# Mutating a minibinder against a bacterial cyclophilin-like domain

The target is a bacterial cyclophilin-like domain-containing protein.

Target sequence: MKLKMTIGQDEYIATLIDSKAVEGFITQLPLKLTLQDYAGAEKISDLPARLSAEGSPPGTAASIGDLAYYAPWGNLAIFYKSSGYASGLIKLGSIEYNAKKLASYNKPIEALLEIVNE

Starting minibinder: SEAFRARRIETEEQFRAQLLKHRPRMTVEDMVAQYERAMSLLRAQAENEEDEEIYEEARVAMREFLLEQIAEAQ

Computed backbone of the complex, before any changes:
């Protein structure tokens, strides 16, 4: 299953994993989110509803391009730098190409997230 | 470096904002984990001894803020 994220003229495609967290995330799509930078490593935005952590590891490390949910804040996190293990971080999937381009957005930006039917 | 100093300041502001925003729903363990996460993300960007000193200043300041929030939650 694939997600498309559109920011202005930029498009990103992510592959989502098979989990209860992703099942809940998909039910909220399409979403228009305002992404803001966090700690020079990720873009974050609150989700309208919380996701289930059932069946997910208690935490994970993040690689460049990972889409994740940070349970303590209830937000989507999209990484353009690696991050060490964090409790409460739940992987949802990963961007296939050009994730490092996310670093080029220097102010809050609007993103449209939608499922791509193949 | 000046780039890392700017990052440290931004990260501290972001951490404070997020901690205050979510405090009503968080346990002490959640607050500590968020501090550790912010510190880990910032430390990964330190490249030299000056950056390590800036990081240590941030660690102390942000830990003090964390402890204030934990105390207020009790």
């Amino acid at each position: 299953m694939k997600l498309k994220m559109t920011i202005g003229q930029d498009e990103y495609i992510a592959t989502l994993i098979d989990s209860k967290a992703v099942e809940g995330f998909i039910t909220q799509l399409p979403l228009k989110l305002t992404l803001q930078d966090y700690a020079g490593a990720e873009k974050i935005s609150d989700l309208p509803a919380r996701l289930s952590a059932e069946g997910s590891p208690p935490g994970t490390a993040a690689s460049i391009g990972d889409l994740a949910y940070y349970a303590p804040w209830g937000n989507l996190a999209i990484f353009y730098k690696s991050s060490g293990y964090a409790s409460g971080l739940i992987k949802l999937g990963s961007i296939e190409y050009n994730a490092k381009k996310l670093a080029s957005y220097n102010k809050p930006i609007e993103a449209l997230l939608e499922i791509v039917n193949e | 470096s000046e780039a890392f100093r700017a990052r440290r300041i931004e990260t501290e502001e972001q951490f404070r904002a997020q901690l205050l925003k979510h405090r009503p729903r968080m346990t002490v363990e959640d607050m500590v984990a968020q501090y550790e996460r912010a510190m880990s993300l910032l430390r990964a960007q330190a490249e030299n001894e000056e950056d390590e000193e800036i990081y240590e200043e941030a660690r102390v300041a942000m830990r003090e803020f964390l402890l204030e929030q934990i105390a207020e939650a009790q």

All structures and effects described here come from modelling, and none has been checked by experiment.

## The end of helix 1 and the middle of helix 2

The first mutant is Arg25His, and predicted binding is essentially unchanged. Binder Arg25, on helix 1, lies near the like-charged Arg50 of the target, whereas histidine makes no lasting contact. Removing an apparent repulsion brings no benefit, which suggests that it costs little. The starting design remains the parent, the best design so far, on which each mutant is built.

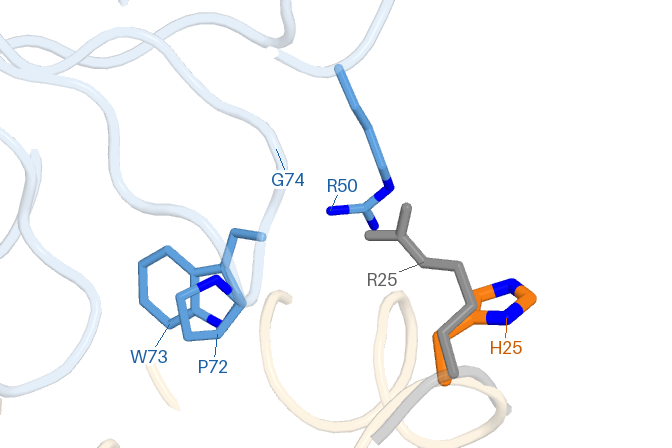
Arg25His near target Arg50, Pro72 and Trp73, with the old side chain in gray, the new one in orange and target residues in blue. Only one of the repeated predictions is pictured each time, with dashes for its possible hydrogen bonds; some don't hold up in repeat predictions, and the text doesn't count them.

Arg37Tyr, on helix 2, gives a large predicted gain. The arginine forms a salt bridge with target Glu42 and lies against Tyr70 and Ala86. Tyrosine hydrogen-bonds to Glu42, keeps those neighbours and also reaches target Tyr38, Trp73 and Leu89. An aromatic ring probably suits this largely nonpolar patch while its hydroxyl still serves the acid. Binder Ser40 also gains a hydrogen bond to the backbone of target Gly84. This mutant becomes the parent.

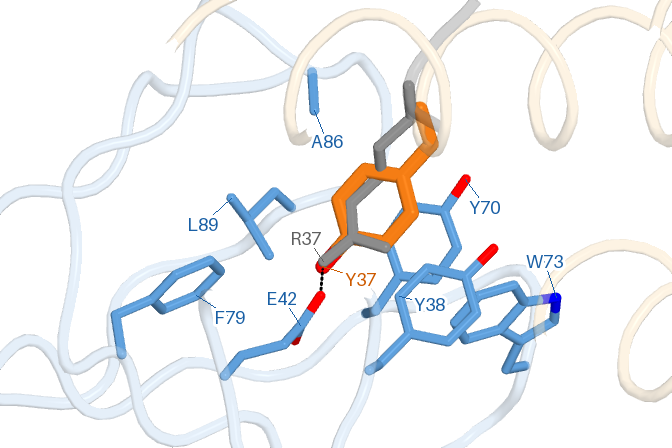
Arg37Tyr among target Tyr38, Glu42, Tyr70, Trp73, Ala86 and Leu89.

One turn earlier on the helix, Gln34Leu is predicted to be strongly deleterious. Binder Gln34 rests on target Pro72 and Trp73 and hydrogen-bonds to the tryptophan. With leucine, the binder cannot be placed reliably on the target. The ring-rich surroundings might seem to invite a hydrophobic residue, but the glutamine amide appears to matter. Gln34 stays.

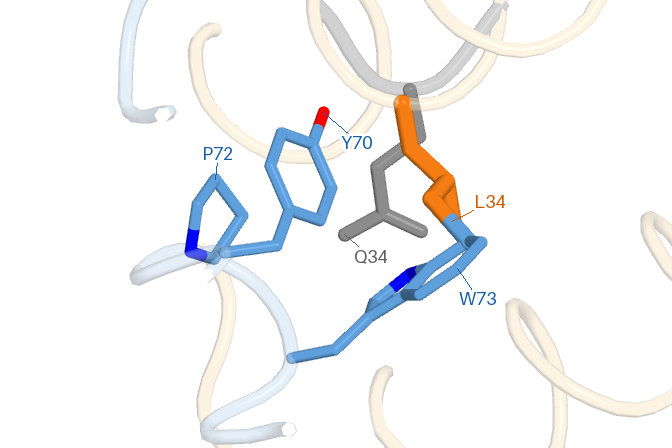
Gln34Leu beside target Tyr70, Pro72 and Trp73.

## Around target Tyr38, Ala39 and Trp73

Thr11Ser sharply reduces predicted binding. Binder Thr11, on helix 1, sits against target Ala39, which serine only grazes, and the hydrogen bond from binder Ser40 to target Gly84 also disappears. Threonine differs from serine by a methyl group, so that small nonpolar contact may help seat the helix. The parent keeps threonine.

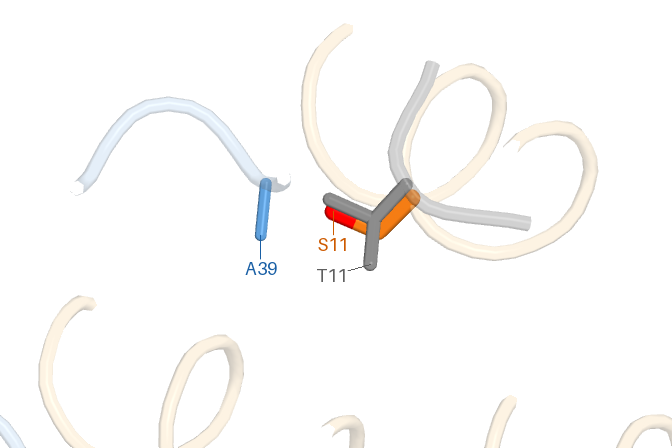
Thr11Ser next to target Ala39.

Gln18Glu, further along helix 1, is expected to hurt and is set aside. Both side chains lie against target Tyr38 and Trp73, so the contacts do not explain the difference. One possibility is that a charged carboxylate is more costly to shield from water between aromatic rings than a neutral amide is.

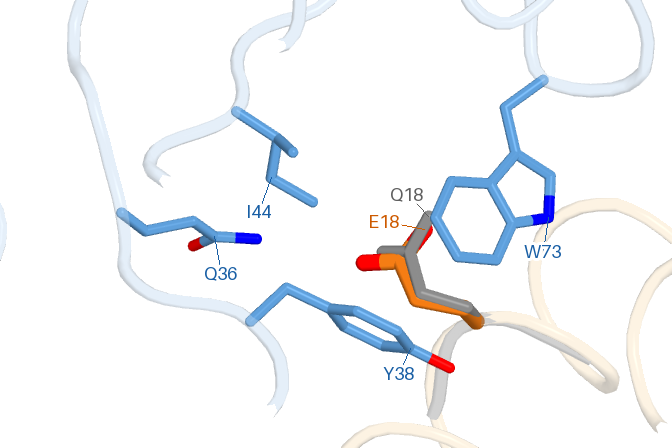
Gln18Glu with target Gln36, Tyr38, Ile44 and Trp73.

Tyr37Gln is computed to be highly unfavorable. The parent's tyrosine covers a broad patch that includes target Tyr70, Ala86 and Leu89 and hydrogen-bonds to Glu42, while the mutant yields no dependable model of the complex. Glutamine could in principle bond to the acid too, so the ring's bulk and flat surface are probably what it lacks. Tyr37 is retained.

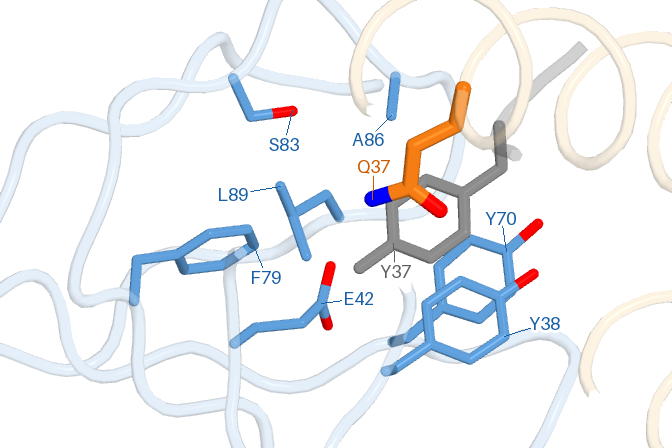
Tyr37Gln facing target Tyr38, Glu42, Tyr70, Phe79, Ala86 and Leu89.

With His22Leu, predicted binding is reduced, and the parent stands. Binder His22, on helix 1, touches target Trp73, and leucine does so as well. Merely reaching the tryptophan therefore seems insufficient. A flat imidazole may fit against the indole better than a branched aliphatic group does.

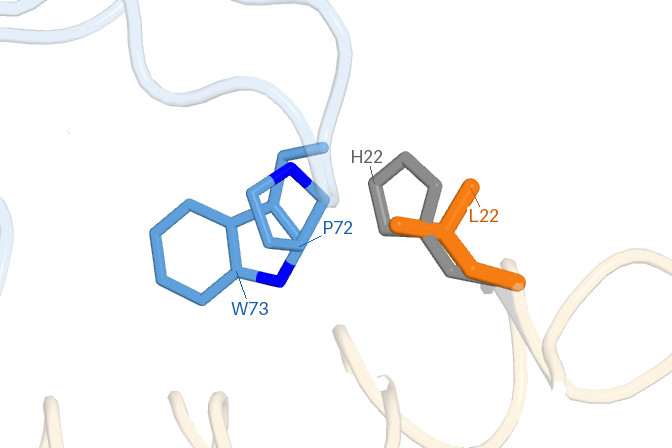
His22Leu beside target Pro72 and Trp73.

Ala38Val, on helix 2, improves predicted binding. Binder Ala38 hardly reaches target Tyr38, whereas valine settles against it, plausibly filling a small gap. The interface adjusts elsewhere too: binder Gln18 meets target Ile44, binder Met26 meets Trp73 and binder Asp30 meets Pro72. In exchange, binder Gln34 loses its hydrogen bond to Trp73 and binder Tyr37 its contact with target Tyr38. The new parent carries Arg37Tyr/Ala38Val.

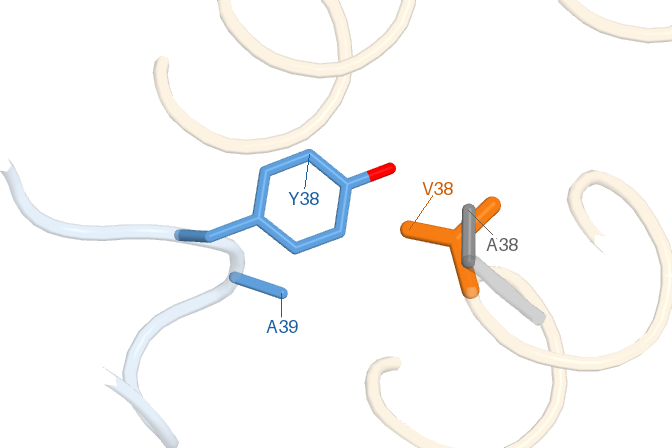
Ala38Val next to target Tyr38 and Ala39.

His22Asn brings a large predicted loss. Asparagine still contacts target Trp73, and binder Arg25 even gains a hydrogen bond to that residue's backbone, so the contacts offer no clear cause. Since both a nonpolar and a polar replacement fall short, histidine's aromatic ring may be the useful feature. His22 remains.

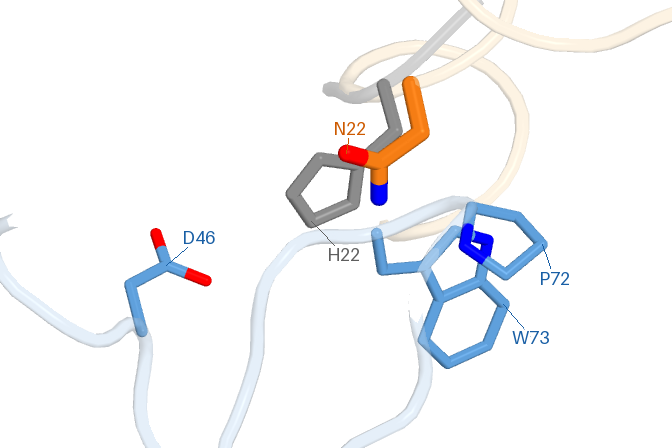
His22Asn near target Asp46, Pro72 and Trp73.

Val38Trp is expected to hurt badly and is not carried forward. Binder Val38 fits against target Tyr38, but with tryptophan the modelled binding arrangement becomes uncertain. The space that accepts valine's two methyl groups is probably too small for an indole.

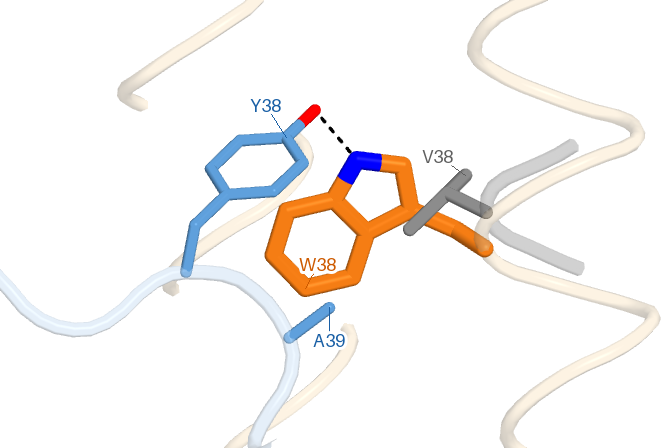
Val38Trp beside target Tyr38 and Ala39.

## Along the face of helix 2

Ala33Asp is predicted to be beneficial. Binder Ala33 has no persistent partner on the target, while aspartate reaches Ser87 in a target loop. A polar side chain may suit this edge of the interface, although no hydrogen bond is seen and the modest contact may not be the whole explanation. The parent is now Ala33Asp/Arg37Tyr/Ala38Val.

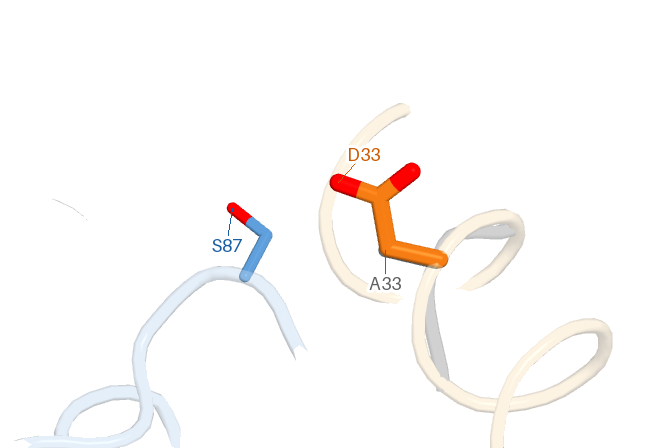
Ala33Asp next to target Ser87.

Gln34Ser causes a steep drop in predicted binding. In this parent, binder Gln34 hydrogen-bonds to target Tyr38 and Tyr70 and lies against Tyr38 and Trp73. Serine keeps the Trp73 contact but bonds to Tyr70 through its backbone, and is probably too short to bridge the tyrosines. Binder Met26, Asp30 and Asp33 also lose their target contacts. The mutant is dropped.

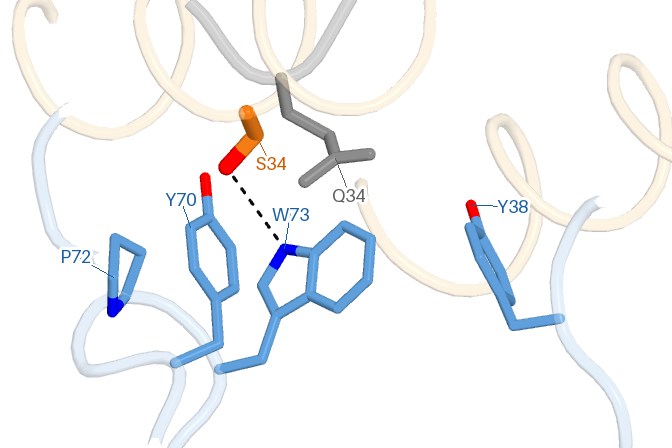
Gln34Ser among target Tyr38, Tyr70, Pro72 and Trp73.

Gln34Val is also computed to be very unfavorable. Valine touches target Tyr70 and Trp73 but cannot replace the side-chain hydrogen bonds, and binder Met26, Asp30 and Asp33 again disengage. Taken together, leucine, serine and valine suggest that this position needs both reach and a polar tip. The parent keeps glutamine.

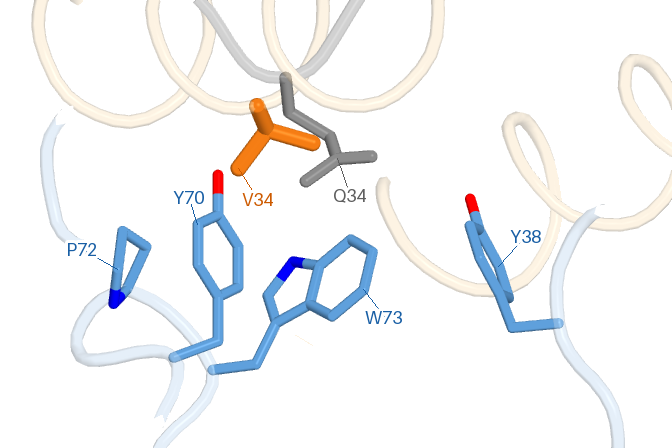
Gln34Val with target Tyr38, Tyr70, Pro72 and Trp73.

Tyr37Trp is predicted to be neutral. Binder Tyr37 now hydrogen-bonds to target Glu42 and rests on Ser83 and Ala86. Tryptophan keeps those neighbours, adds Phe79 and hydrogen-bonds to the backbone of Gly84 instead of to Glu42, while binder Asp33 loses touch with target Ser87. The site appears to accept either large ring bearing a hydrogen-bond donor. With no clear advantage to the change, tyrosine stays.

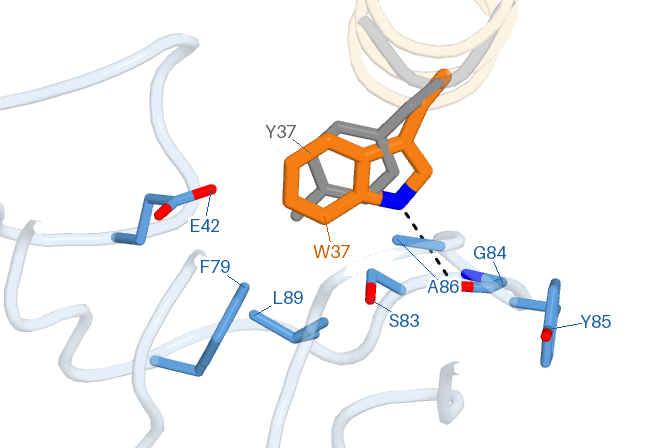
Tyr37Trp among target Glu42, Phe79, Ser83, Gly84, Ala86 and Leu89.

The reversion Val38Ala produces a large predicted loss and is discarded. Alanine again only brushes target Tyr38. Binder Gln34 regains its hydrogen bond to target Trp73, but binder Met26, Asp30 and Asp33 all lose their contacts. This supports the idea that valine both fills a gap and holds the binder so that the start of helix 2 can engage.

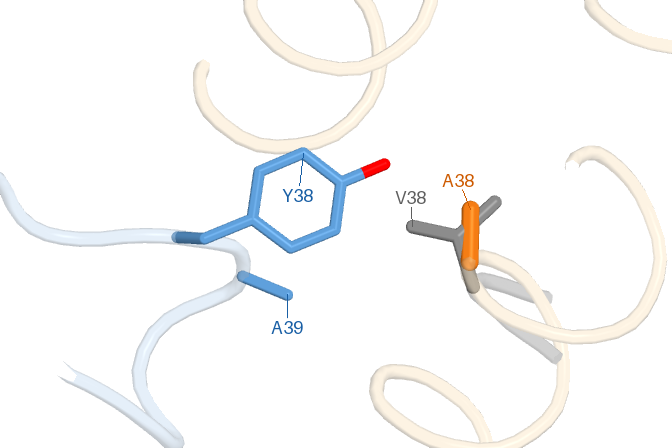
Val38Ala beside target Tyr38 and Ala39.

## The aromatic patch and the supporting scaffold

Gln18Met reduces predicted binding. Methionine preserves binder Gln18's contacts with target Tyr38 and Trp73 and adds Ile44, although binder Asp33 slips away from target Ser87. Extra nonpolar contact is thus no guarantee of a better design. Given the glutamate result, a neutral polar side chain may suit this position best, and Gln18 is kept.

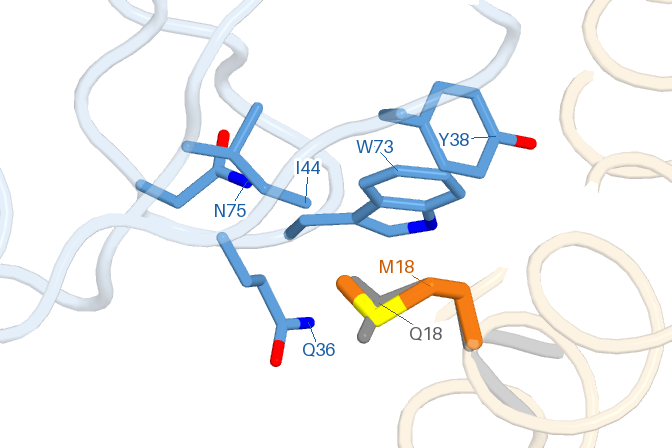
Gln18Met near target Gln36, Tyr38, Ile44, Trp73 and Asn75.

Met26Leu, in the loop between helices 1 and 2, is predicted to be deleterious. Binder Met26 lies on target Trp73, whereas leucine touches Pro72 instead, and the contact between binder Asp33 and target Ser87 is lost. The longer, more flexible methionine probably reaches the indole more easily. It remains in the parent.

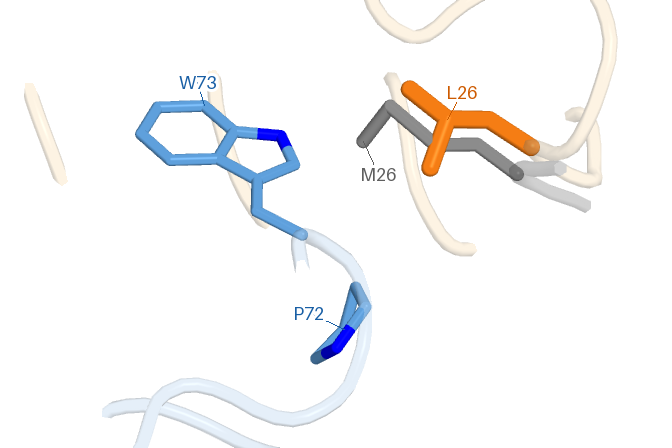
Met26Leu next to target Pro72 and Trp73.

Tyr55Val, on helix 3, is expected to hurt, so tyrosine is retained. Neither residue makes a sustained contact with the target, yet binder Asp33 loses target Ser87 and binder Leu41 loses target Ala39. The effect is presumably indirect: the tyrosine may brace the helical bundle, and valine is both smaller and less comfortable in a helix.

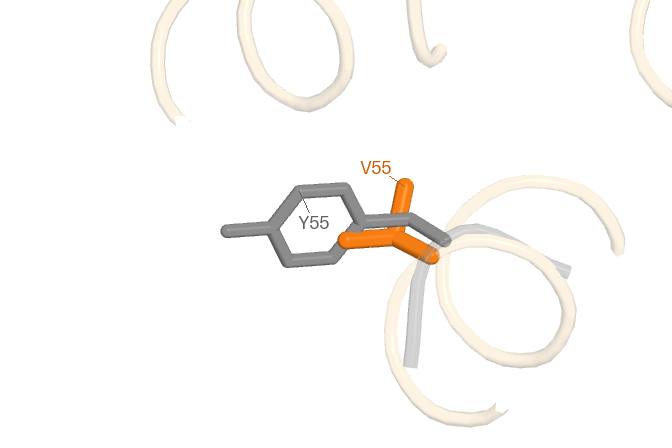
Tyr55Val, with no target residue close enough to be drawn.

For Val38Glu, the predicted loss is large. In place of binder Val38's close fit against target Tyr38, the mutant has no convincingly modelled binding mode. Glutamate would put a longer, charged side chain into what seems to be a tight nonpolar space. The parent is unchanged.

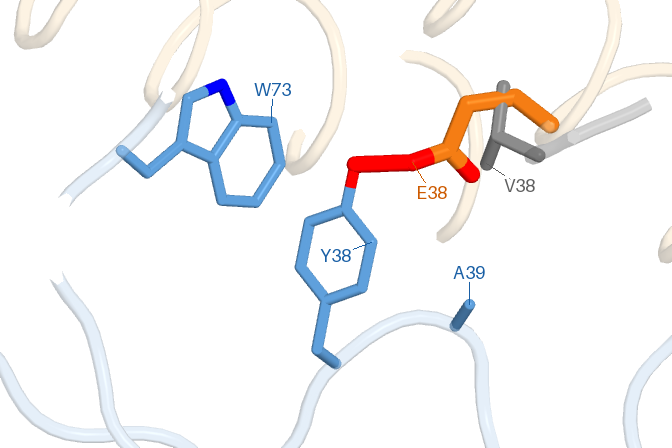
Val38Glu near target Tyr38, Ala39 and Trp73.

## What this target wants from a binder

The best design is Ala33Asp/Arg37Tyr/Ala38Val. Its predicted binding is much improved over the starting design, and its interface is modelled with confidence.

Final sequence: SEAFRARRIETEEQFRAQLLKHRPRMTVEDMVDQYEYVMSLLRAQAENEEDEEIYEEARVAMREFLLEQIAEAQ

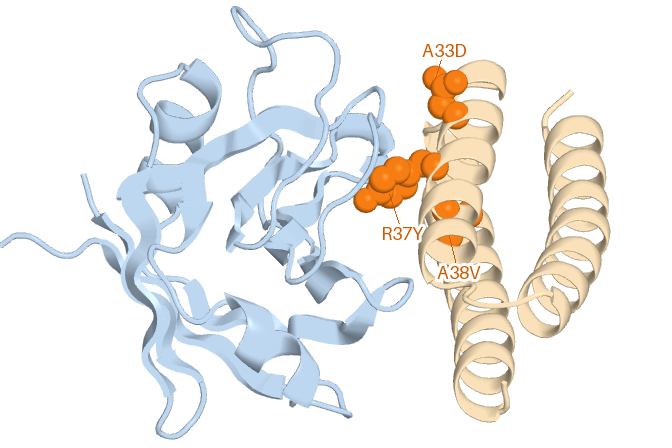
The final complex, with the target in pale blue, the binder in pale orange and the side chains that differ from the start as orange spheres.

The predictions favor a closely fitted helix 2. Binder position 37 calls for a large aromatic residue with a hydrogen-bond donor, tyrosine or tryptophan, near target Glu42 and Ala86. Position 38 prefers a compact hydrophobic residue against target Tyr38, where valine outperforms alanine, tryptophan and glutamate. Position 34 favors glutamine, whose amide reaches target Tyr38 and Tyr70, and position 33 benefits from aspartate near target Ser87.

On helix 1 and the following loop, the models favor keeping binder Thr11 against target Ala39, and binder Gln18, His22 and Met26 around target Trp73. Binder Arg7 and Lys21 form salt bridges with target Asp37 and Asp46, binder Gln14 and Gln45 hydrogen-bond to the target backbone at Ala39, and binder Leu41 lies against that same alanine. These positions were not mutated, so their importance is untested.

The predictions argue against adding negative charge at binder positions 18 or 38, trading Gln18, His22 or Gln34 for the nonpolar residues tried, and shrinking Thr11, Val38 or the scaffold residue Tyr55. Around this target's aromatic rings, side chains matched in size, shape and polarity fare better in the models than those that simply add hydrophobic surface.